Reading a designed interface on ExbD, one substitution at a time

The surface at issue belongs to the target, the biopolymer transporter ExbD from Sphingomonadaceae, and the binder is a 67-residue minibinder meant to cover it. ExbD works with ExbB and TonB to power transport across the bacterial outer membrane. Nothing described here was made or tested in a laboratory: structures and outcomes alike are computed, and every effect on binding is a prediction.

Target sequence: MAMSTGGGGEDAPLSDINTTPLVDVMLGGQCAVFWNQSRVRSQELLQLAVDKLKTEIDRQGGPNAAGLTLPEAHIRGDVNSPYRCIGGTIFTMQQAGFARVGFISEPAPAGG
Starting binder sequence: DELEEELKKIIKEIRKKRDRELSELMKNPDGKLPKPFEFTFDEKLIRKFLRVRYKILEKGKEEEEEQ

Modelled complex:
């Protein structure tokens, strides 16, 4: 009974539908890394990222497909995230094969 | 075998670039909020990396299914 909710704009490649990356990873306190709100270790993050990337590359026709658009990953962390943790997470995403890895800083969670 | 060696070389190059760029960011004394930033590698290198990584993944999946 585990039904995955596979949503996504797929059949309407008009313009850049959104700025949402293929993968959006969260950095928490003490360099904790979260994938879909679940804490993961580096090896788990790598495997999850590789699997997600492979699925997307297959959808585009494989790594040698003409016009292949290299997927992007975003890392969200608060402004207090240590740069070392940011760099390590970026490296993991690049090691998975993401050509562009962006860091998006968010304000401290005070002041909602 | 040869794929693993090639993958290691690409990973070392990626690590060197990340370390250099991150070190430069850590030298920024302005104290401002980190702006969004993006690391983009040479697309030729990344495409080569993807082909190598992809082949390794396919071997891994085949081995697991054969178990």
């Amino acid at each position: 009974m585990a039904m995955s909710t596979g949503g996504g704009g797929e059949d309407a490649p008009l313009s850049d539908i959104n700025t949402t990356p293929l993968v959006d990873v969260m950095l928490g306190g003490q360099c904790a890394v979260f994938w879909n709100q679940s804490r993961v270790r580096s090896q788990e993050l790598l495997q999850l990222a590789v699997d997600k990337l492979k699925t997307e590359i297959d959808r585009q026709g494989g790594p040698n497909a003409a016009g292949l658009t290299l997927p992007e990953a975003h890392i969200r962390g608060d402004v207090n995230s240590p740069y070392r943790c940011i760099g390590g997470t970026i490296f993991t995403m690049q090691q998975a094969g993401f050509a562009r890895v962006g860091f998006i800083s968010e304000p401290a969670p005070a002041g909602g | 075998d040869e794929l693993e060696e090639e993958l290691k070389k690409i990973i070392k190059e990626i690590r060197k670039k990340r370390d250099r760029e991150l070190s430069e960011l850590m030298k920024n004394p302005d104290g401002k909020l980190p702006k969004p930033f993006e690391f983009t590698f040479d697309e030729k290198l990344i495409r080569k990396f993807l082909r190598v990584r992809y082949k390794i993944l396919e071997k891994g999946k085949e081995e697991e299914e054969e178990q």

The target surface has three parts. One helix, from Y83 to A96, shows oily I86, I90 and F91 around the small G87, with polar Q94 and Q95 near its end. Next to it runs a strand, R100 to I104, with an exposed backbone edge. A second helical patch offers V50, L53, K54, I57 and D58, and the loop from P63 to L70 lies nearby. The binder has a long first helix, a loop, a short strand (residues 37 to 40) and a second long helix. The starting design is the first baseline. Its placement on the target is not predicted with confidence, so its contacts cannot be read reliably.

1. What happens when the baseline takes R18E/F39Y/E43A/R53H? The first substitution reverses a charge on helix 1, the second adds a hydroxyl to a strand residue, and the last two remove a negative charge and shrink a basic side chain on helix 2.
Result: the variant is inferior by the score, and the baseline stays. Neither model has a dependable placement, so contacts cannot explain the drop, and four simultaneous changes leave no single one to blame.

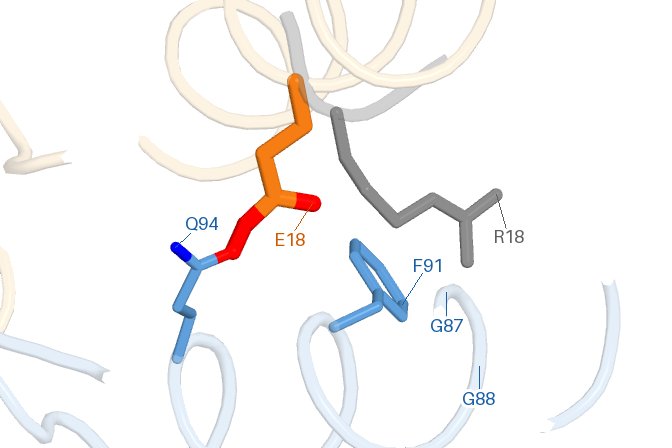
In this close-up of R18E, the old side chain is gray, the new one orange, and target residues G87, G88, F91 and Q94 are blue. In every panel, a dashed line is a polar contact in that particular model; the text counts only contacts that most of the models share.

2. Does the baseline gain from L22N/P34Y/E43Y/R47L? Here helix 1 trades an oily side chain for a polar one, the loop receives an aromatic ring, and helix 2 loses one negative and one positive charge.
Result: it comes out behind in the prediction, so the baseline is kept. The placement is still uncertain before and after. Losing oily surface at 22 may contribute, but the grouping hides its share.

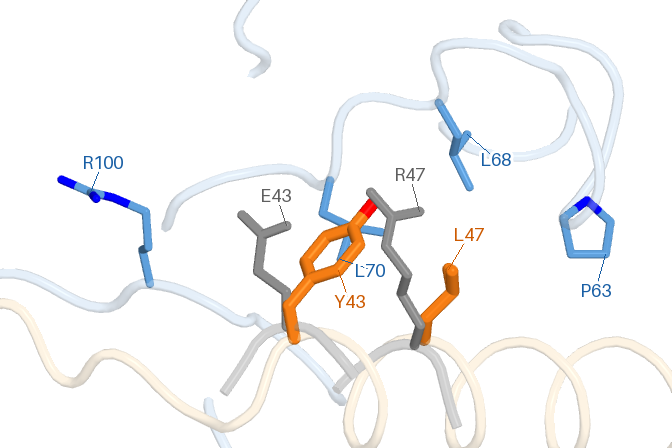
Close-up of E43Y and R47L, with target residues P63, L68, L70 and R100.

3. How does L22S/L25Q/Y54N fare? Two leucines on helix 1 become polar, and a tyrosine on helix 2 becomes a small amide.
Result: inferior by the score; the baseline does not change. All three substitutions remove greasy or aromatic surface, which could weaken either the binder's own packing or its grip on the target. With no trustworthy placement, the two cannot be told apart.

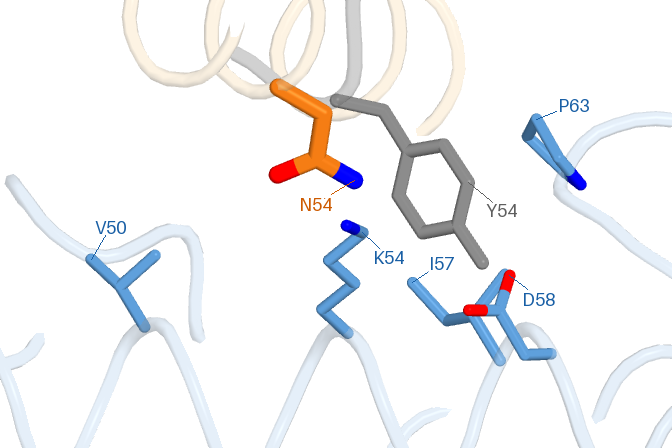
Close-up of Y54N, with target residues V50, K54, I57, D58 and P63.

4. What if the baseline carries R15L/F37I/F39Q/L57F? A charged residue on helix 1 turns oily, two strand phenylalanines become isoleucine and glutamine, and a helix 2 leucine becomes aromatic.
Result: this variant also ranks below the baseline in the prediction and is set aside. Glutamine is a polar replacement for an aromatic residue at 39, a possible cost, but three other changes came with it and no contact can be read with confidence.

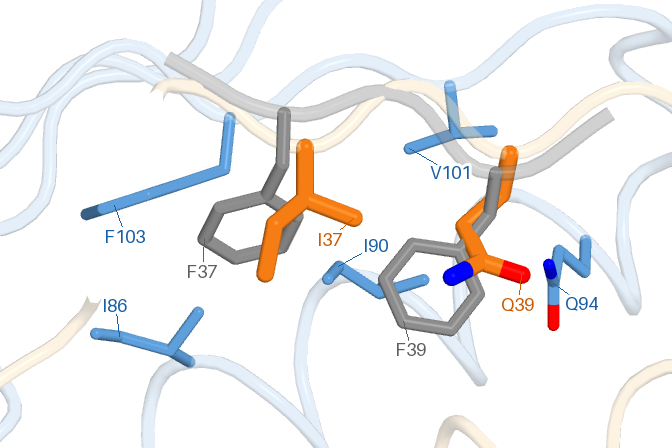
Close-up of F39Q and F37I, with target residues I86, I90, Q94, V101 and F103.

5. Can a single substitution on helix 2, I46T, be told from the baseline? It swaps a fully oily side chain for a smaller one bearing a hydroxyl.
Result: about level by the score, so the baseline remains. The model offers no reliable contacts on either side, and the near-tie says only that this change makes no clear difference in a design whose placement is itself unsettled.

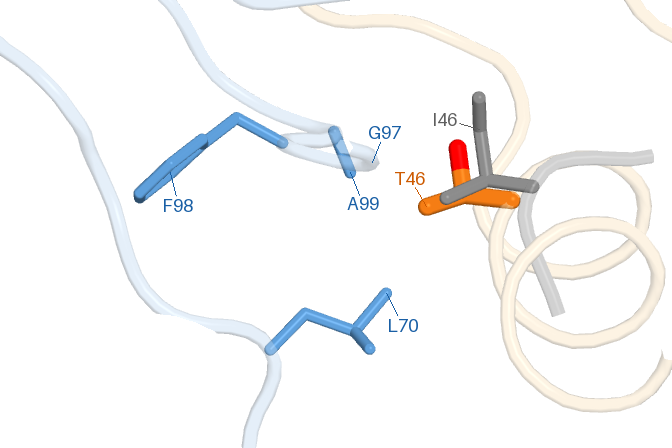
Close-up of I46T, with target residues L70, G97, F98 and A99.

6. What does M26E/F37K/L50F/K61R do? Helix 1 and the strand each exchange an oily side chain for a charged one, while helix 2 gains a ring at 50 and keeps its positive charge at 61.
Result: the variant comes out behind in the prediction, and the baseline holds. Putting charge where there was oily surface is a likely burden, though the four effects cannot be separated and the placement stays unclear.

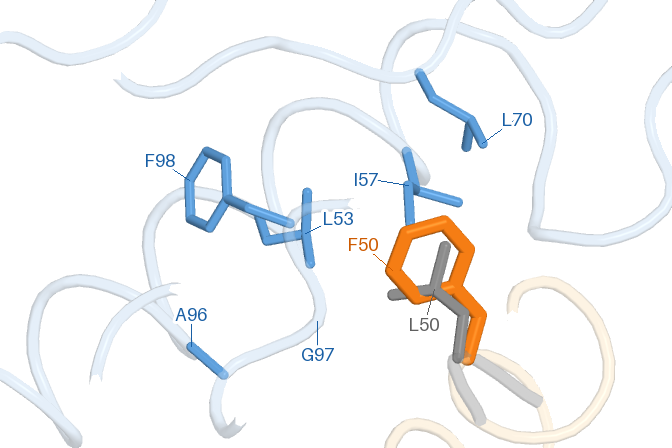
Close-up of L50F, with target residues L53, I57, L70, A96, G97 and F98.

7. What does F39L do alone? The strand residue stays oily but loses its aromatic ring.
Result: superior by the score, and this variant becomes the baseline. The binder now has a confident predicted placement: L39 rests against target I90, and its backbone hydrogen-bonds with the backbone of target V101. The contacts of F39 were never reliably resolved, so a direct comparison is impossible, but a smaller oily side chain may simply fit better here.

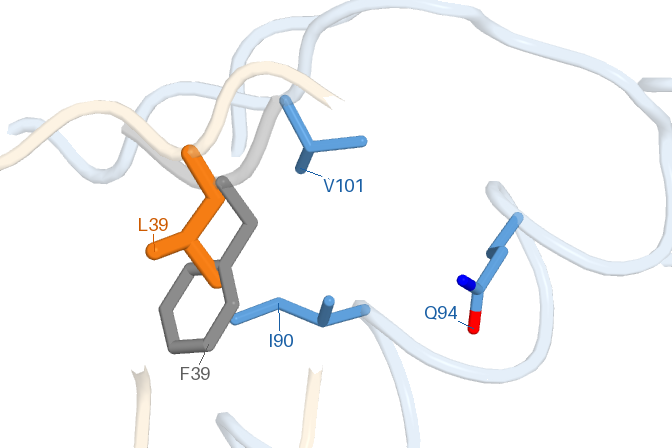
Close-up of F39L, with target residues I90, Q94 and V101.

8. Is there a gain in R18F/L33P/L50I? In the baseline, R18 on helix 1 lies against target F91 and Q94, L33 in the loop reaches target Y83, I86 and F103, and L50 on helix 2 meets target I57.
Result: no clear difference in the prediction, and the baseline stays. F18 widens its contact to target G87, I90, F91 and Q94. P33, however, touches only target V79, I50 shifts to target L53, and R53 loses its hydrogen bond to the backbone of target Q95. Gains and losses may offset each other.

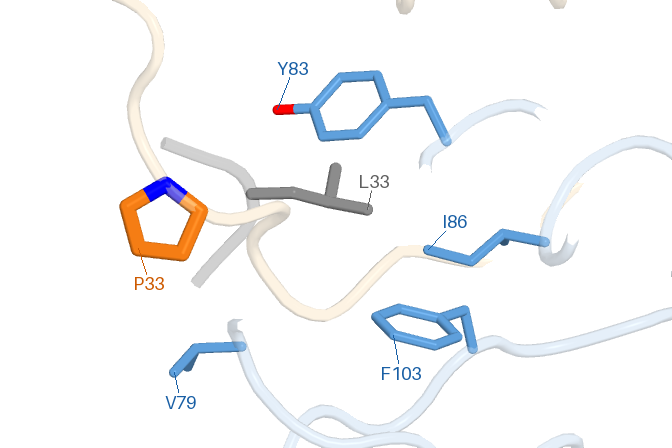
Close-up of L33P, with target residues V79, Y83, I86 and F103.

9. How much depends on R53? The single substitution R53S, on helix 2, tests it. In the baseline this arginine lies along target V50, and its side chain hydrogen-bonds to the backbone of target Q95.
Result: inferior by the score, so R53 is kept. The confident placement disappears with serine. A short side chain probably cannot replace the reach of arginine, and here nothing else changed to share the blame.

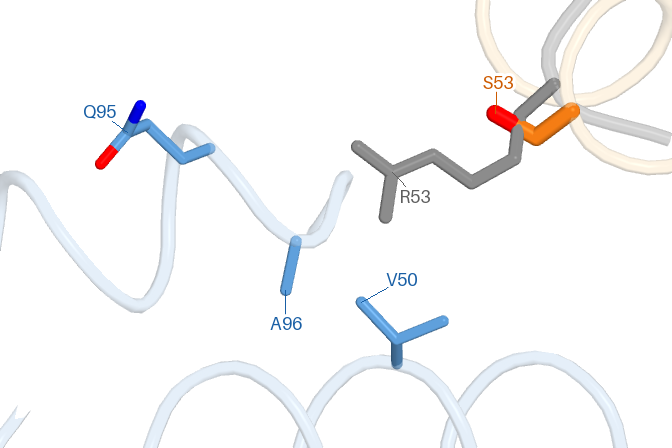
Close-up of R53S, with target residues V50, Q95 and A96.

10. What follows from D1S/I11L/R18F/E38T? Residue 1 has no steady contact with the target, I11 only grazes target Q95, and R18 lies on target F91 and Q94. On the strand, E38 touches target I17 and G102 but sits close to target E72, which has the same negative charge.
Result: it comes out ahead in the prediction and becomes the baseline. L11 now sits firmly against target Q95, F18 meets target I90 and F91, and T38 contacts target R100 and G102. Removing the repulsion between E38 and E72 is a plausible help, but the four changes share the credit.

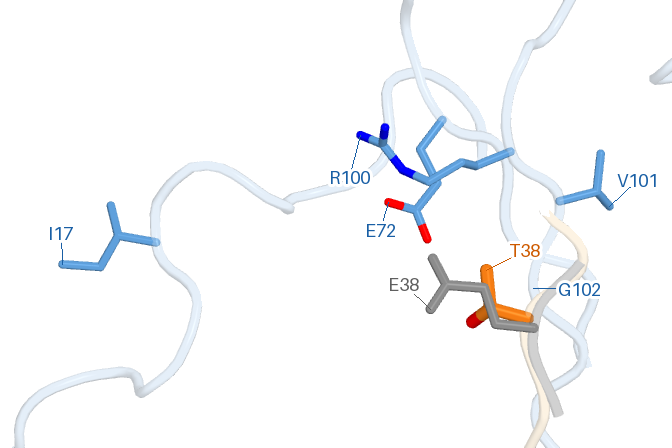
Close-up of E38T, with target residues I17, E72, R100, V101 and G102.

11. Can D19M/F41L/E43Q/R53Y improve on this? D19 has no steady contact. F41, in the loop after the strand, covers target Q94, A99 and V101 and pairs backbone to backbone with target A99. E43 touches target L70 and forms a salt bridge with target R100. R53 lies on target V50 and hydrogen-bonds to the backbone of target A96.
Result: far inferior by the score; the baseline is retained. The confident placement is gone. Neutral Q43 cannot form the salt bridge, one likely loss among several, and the combination does not show which mattered most.

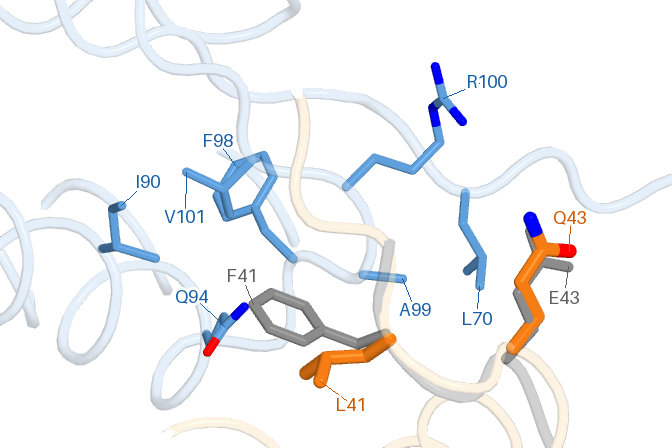
Close-up of F41L and E43Q, with target residues L70, I90, Q94, F98, A99, R100 and V101.

12. Does the charge on K32 matter? K32Q, in the loop, removes it. The lysine makes only slight contact with target V79 and N80.
Result: the two designs are about even in the prediction, and the baseline stays. Q32 has no steady contact, and R53 loses its hydrogen bond to the backbone of target A96. The contacts alone would suggest a small loss, which the ranking does not show.

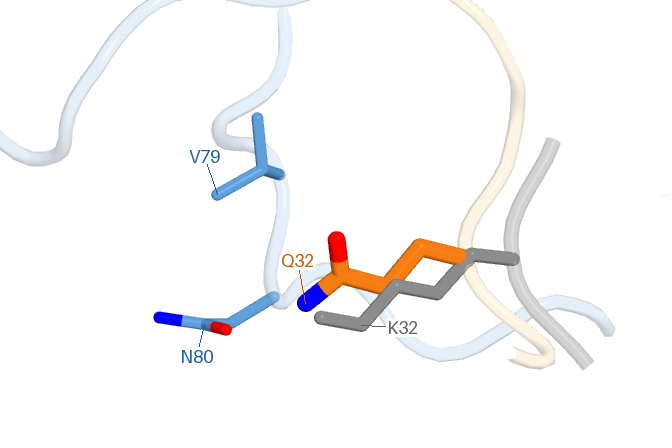
Close-up of K32Q, with target residues V79 and N80.

13. Will leucine serve as well as phenylalanine at position 18? F18L tests this alone, on helix 1, where F18 rests on target I90 and F91.
Result: inferior by the score, and F18 stays. The contact list does not explain it: L18 still meets I90 and F91, adds target Q94, and L33 gains target V79. The lost aromatic ring, next to target F91, is a possible reason.

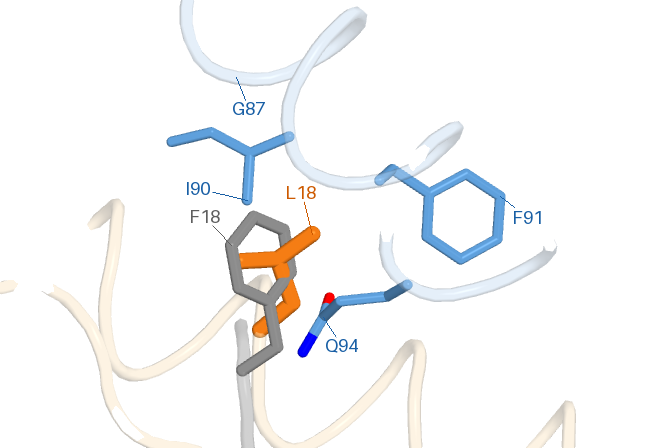
Close-up of F18L, with target residues G87, I90, F91 and Q94.

14. What do L22F/K32R bring? L22 on helix 1 touches target Y83, and K32 in the loop only skims target V79 and N80.
Result: this pair is superior by the score and becomes the baseline. F22 spreads over target Y83, I86 and G87, and the backbone of R32 hydrogen-bonds to target Y83. F49 gives up its contact with target G97. The larger oily ring at 22 may account for some of the gain, but the pair was not split.

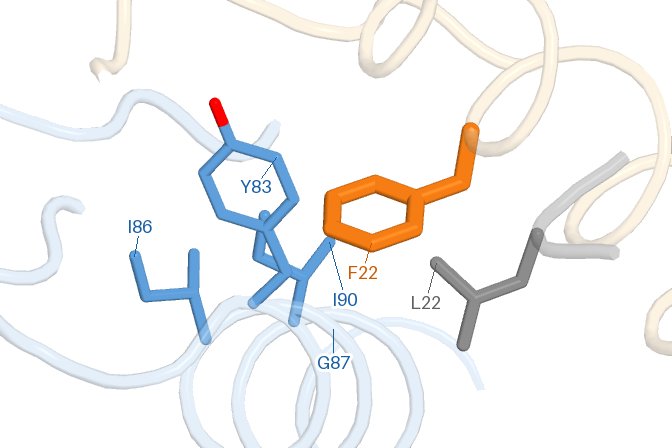
Close-up of L22F, with target residues Y83, I86, G87 and I90.

15. What about K12R/P34D/F41L? Position 12 on helix 1 has no steady target contact, P34 in the loop just meets target S105, and F41 lies on target Q94 and A99 while its backbone pairs with target A99.
Result: ahead in the prediction, and the new baseline. L41 keeps the backbone pairing and Q94 but no longer covers A99. Elsewhere F18 gains target Q94, F49 regains target G97, and the backbone of L33 bonds to target S105, while I46 loses G97 and L50 loses target I57. A less bulky residue at 41 may let its neighbours settle, though the credit belongs to the group.

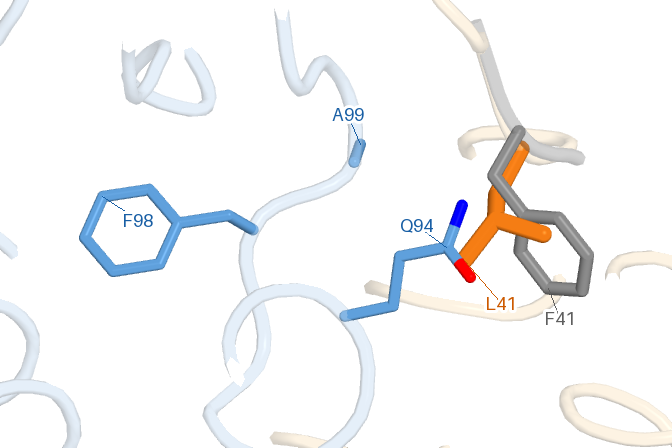
Close-up of F41L, with target residues Q94, F98 and A99.

16. Does restoring the ring help, with N28R/L41F? N28 in the loop has no steady target contact, and L41 holds target Q94 and the backbone pairing with target A99.
Result: it comes out behind in the prediction, so the baseline stands. F41 gathers more contacts, on target I90, Q94, A99 and V101, yet F18 loses Q94, T38 loses target R100 and F49 loses G97. More contact at one position may cost contact at others; N28R clouds the reading.

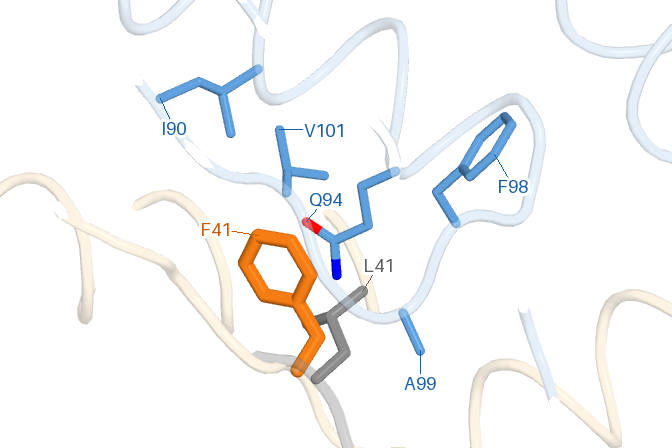
Close-up of L41F, with target residues I90, Q94, F98, A99 and V101.

The overall best is the variant from paragraph 15, predicted to be far superior to the starting design and confidently placed on the target.

Final binder sequence: SELEEELKKILREIRKKFDREFSELMKNPDGRLDKPFTLTLDEKLIRKFLRVRYKILEKGKEEEEEQ

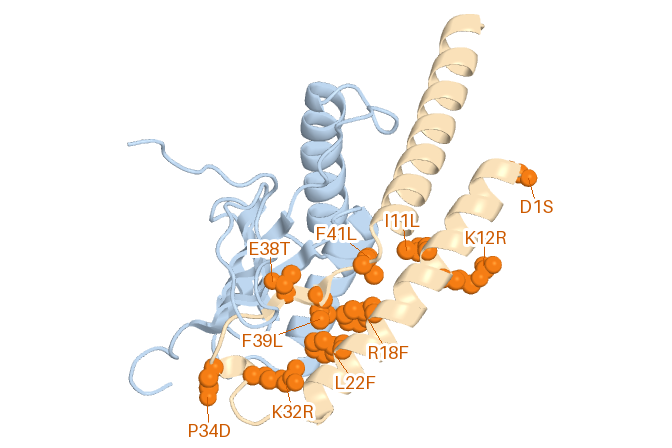
The whole final complex, with the target pale blue, the binder pale orange, and the side chains that differ from the start shown as orange spheres.

What does this target want from a binder? The predictions favor oily side chains on helix 1 facing the target helix. F18 covers G87, I90, F91 and Q94, and leucine alone in its place is predicted to be worse. F22 covers Y83, I86, G87 and I90; phenylalanine arrived there with a partner, and the polar replacements at 22 lost only in groups.

On the strand, the predictions favor backbone pairing with the target's edge, through F37 to F103 and L39 to V101, continued by L41 to A99. Leucine at 39 has the clearest support, having won alone. At 41 leucine looks preferable to phenylalanine in the latest context, but never in isolation. At 38, uncharged threonine avoids the negative target E72, again with shared credit.

On helix 2, R53 should stay: serine alone was predicted to be worse, and histidine and tyrosine fell behind in groups. Y54, which contacts target K54, I57, D58 and P63 and hydrogen-bonds to D58, also looks worth keeping, on weaker evidence. So does E43, whose replacements lost only in company. The main things to avoid are a short side chain at 53, a negative charge near E72, and the assumption that more contacts at one position mean a better design.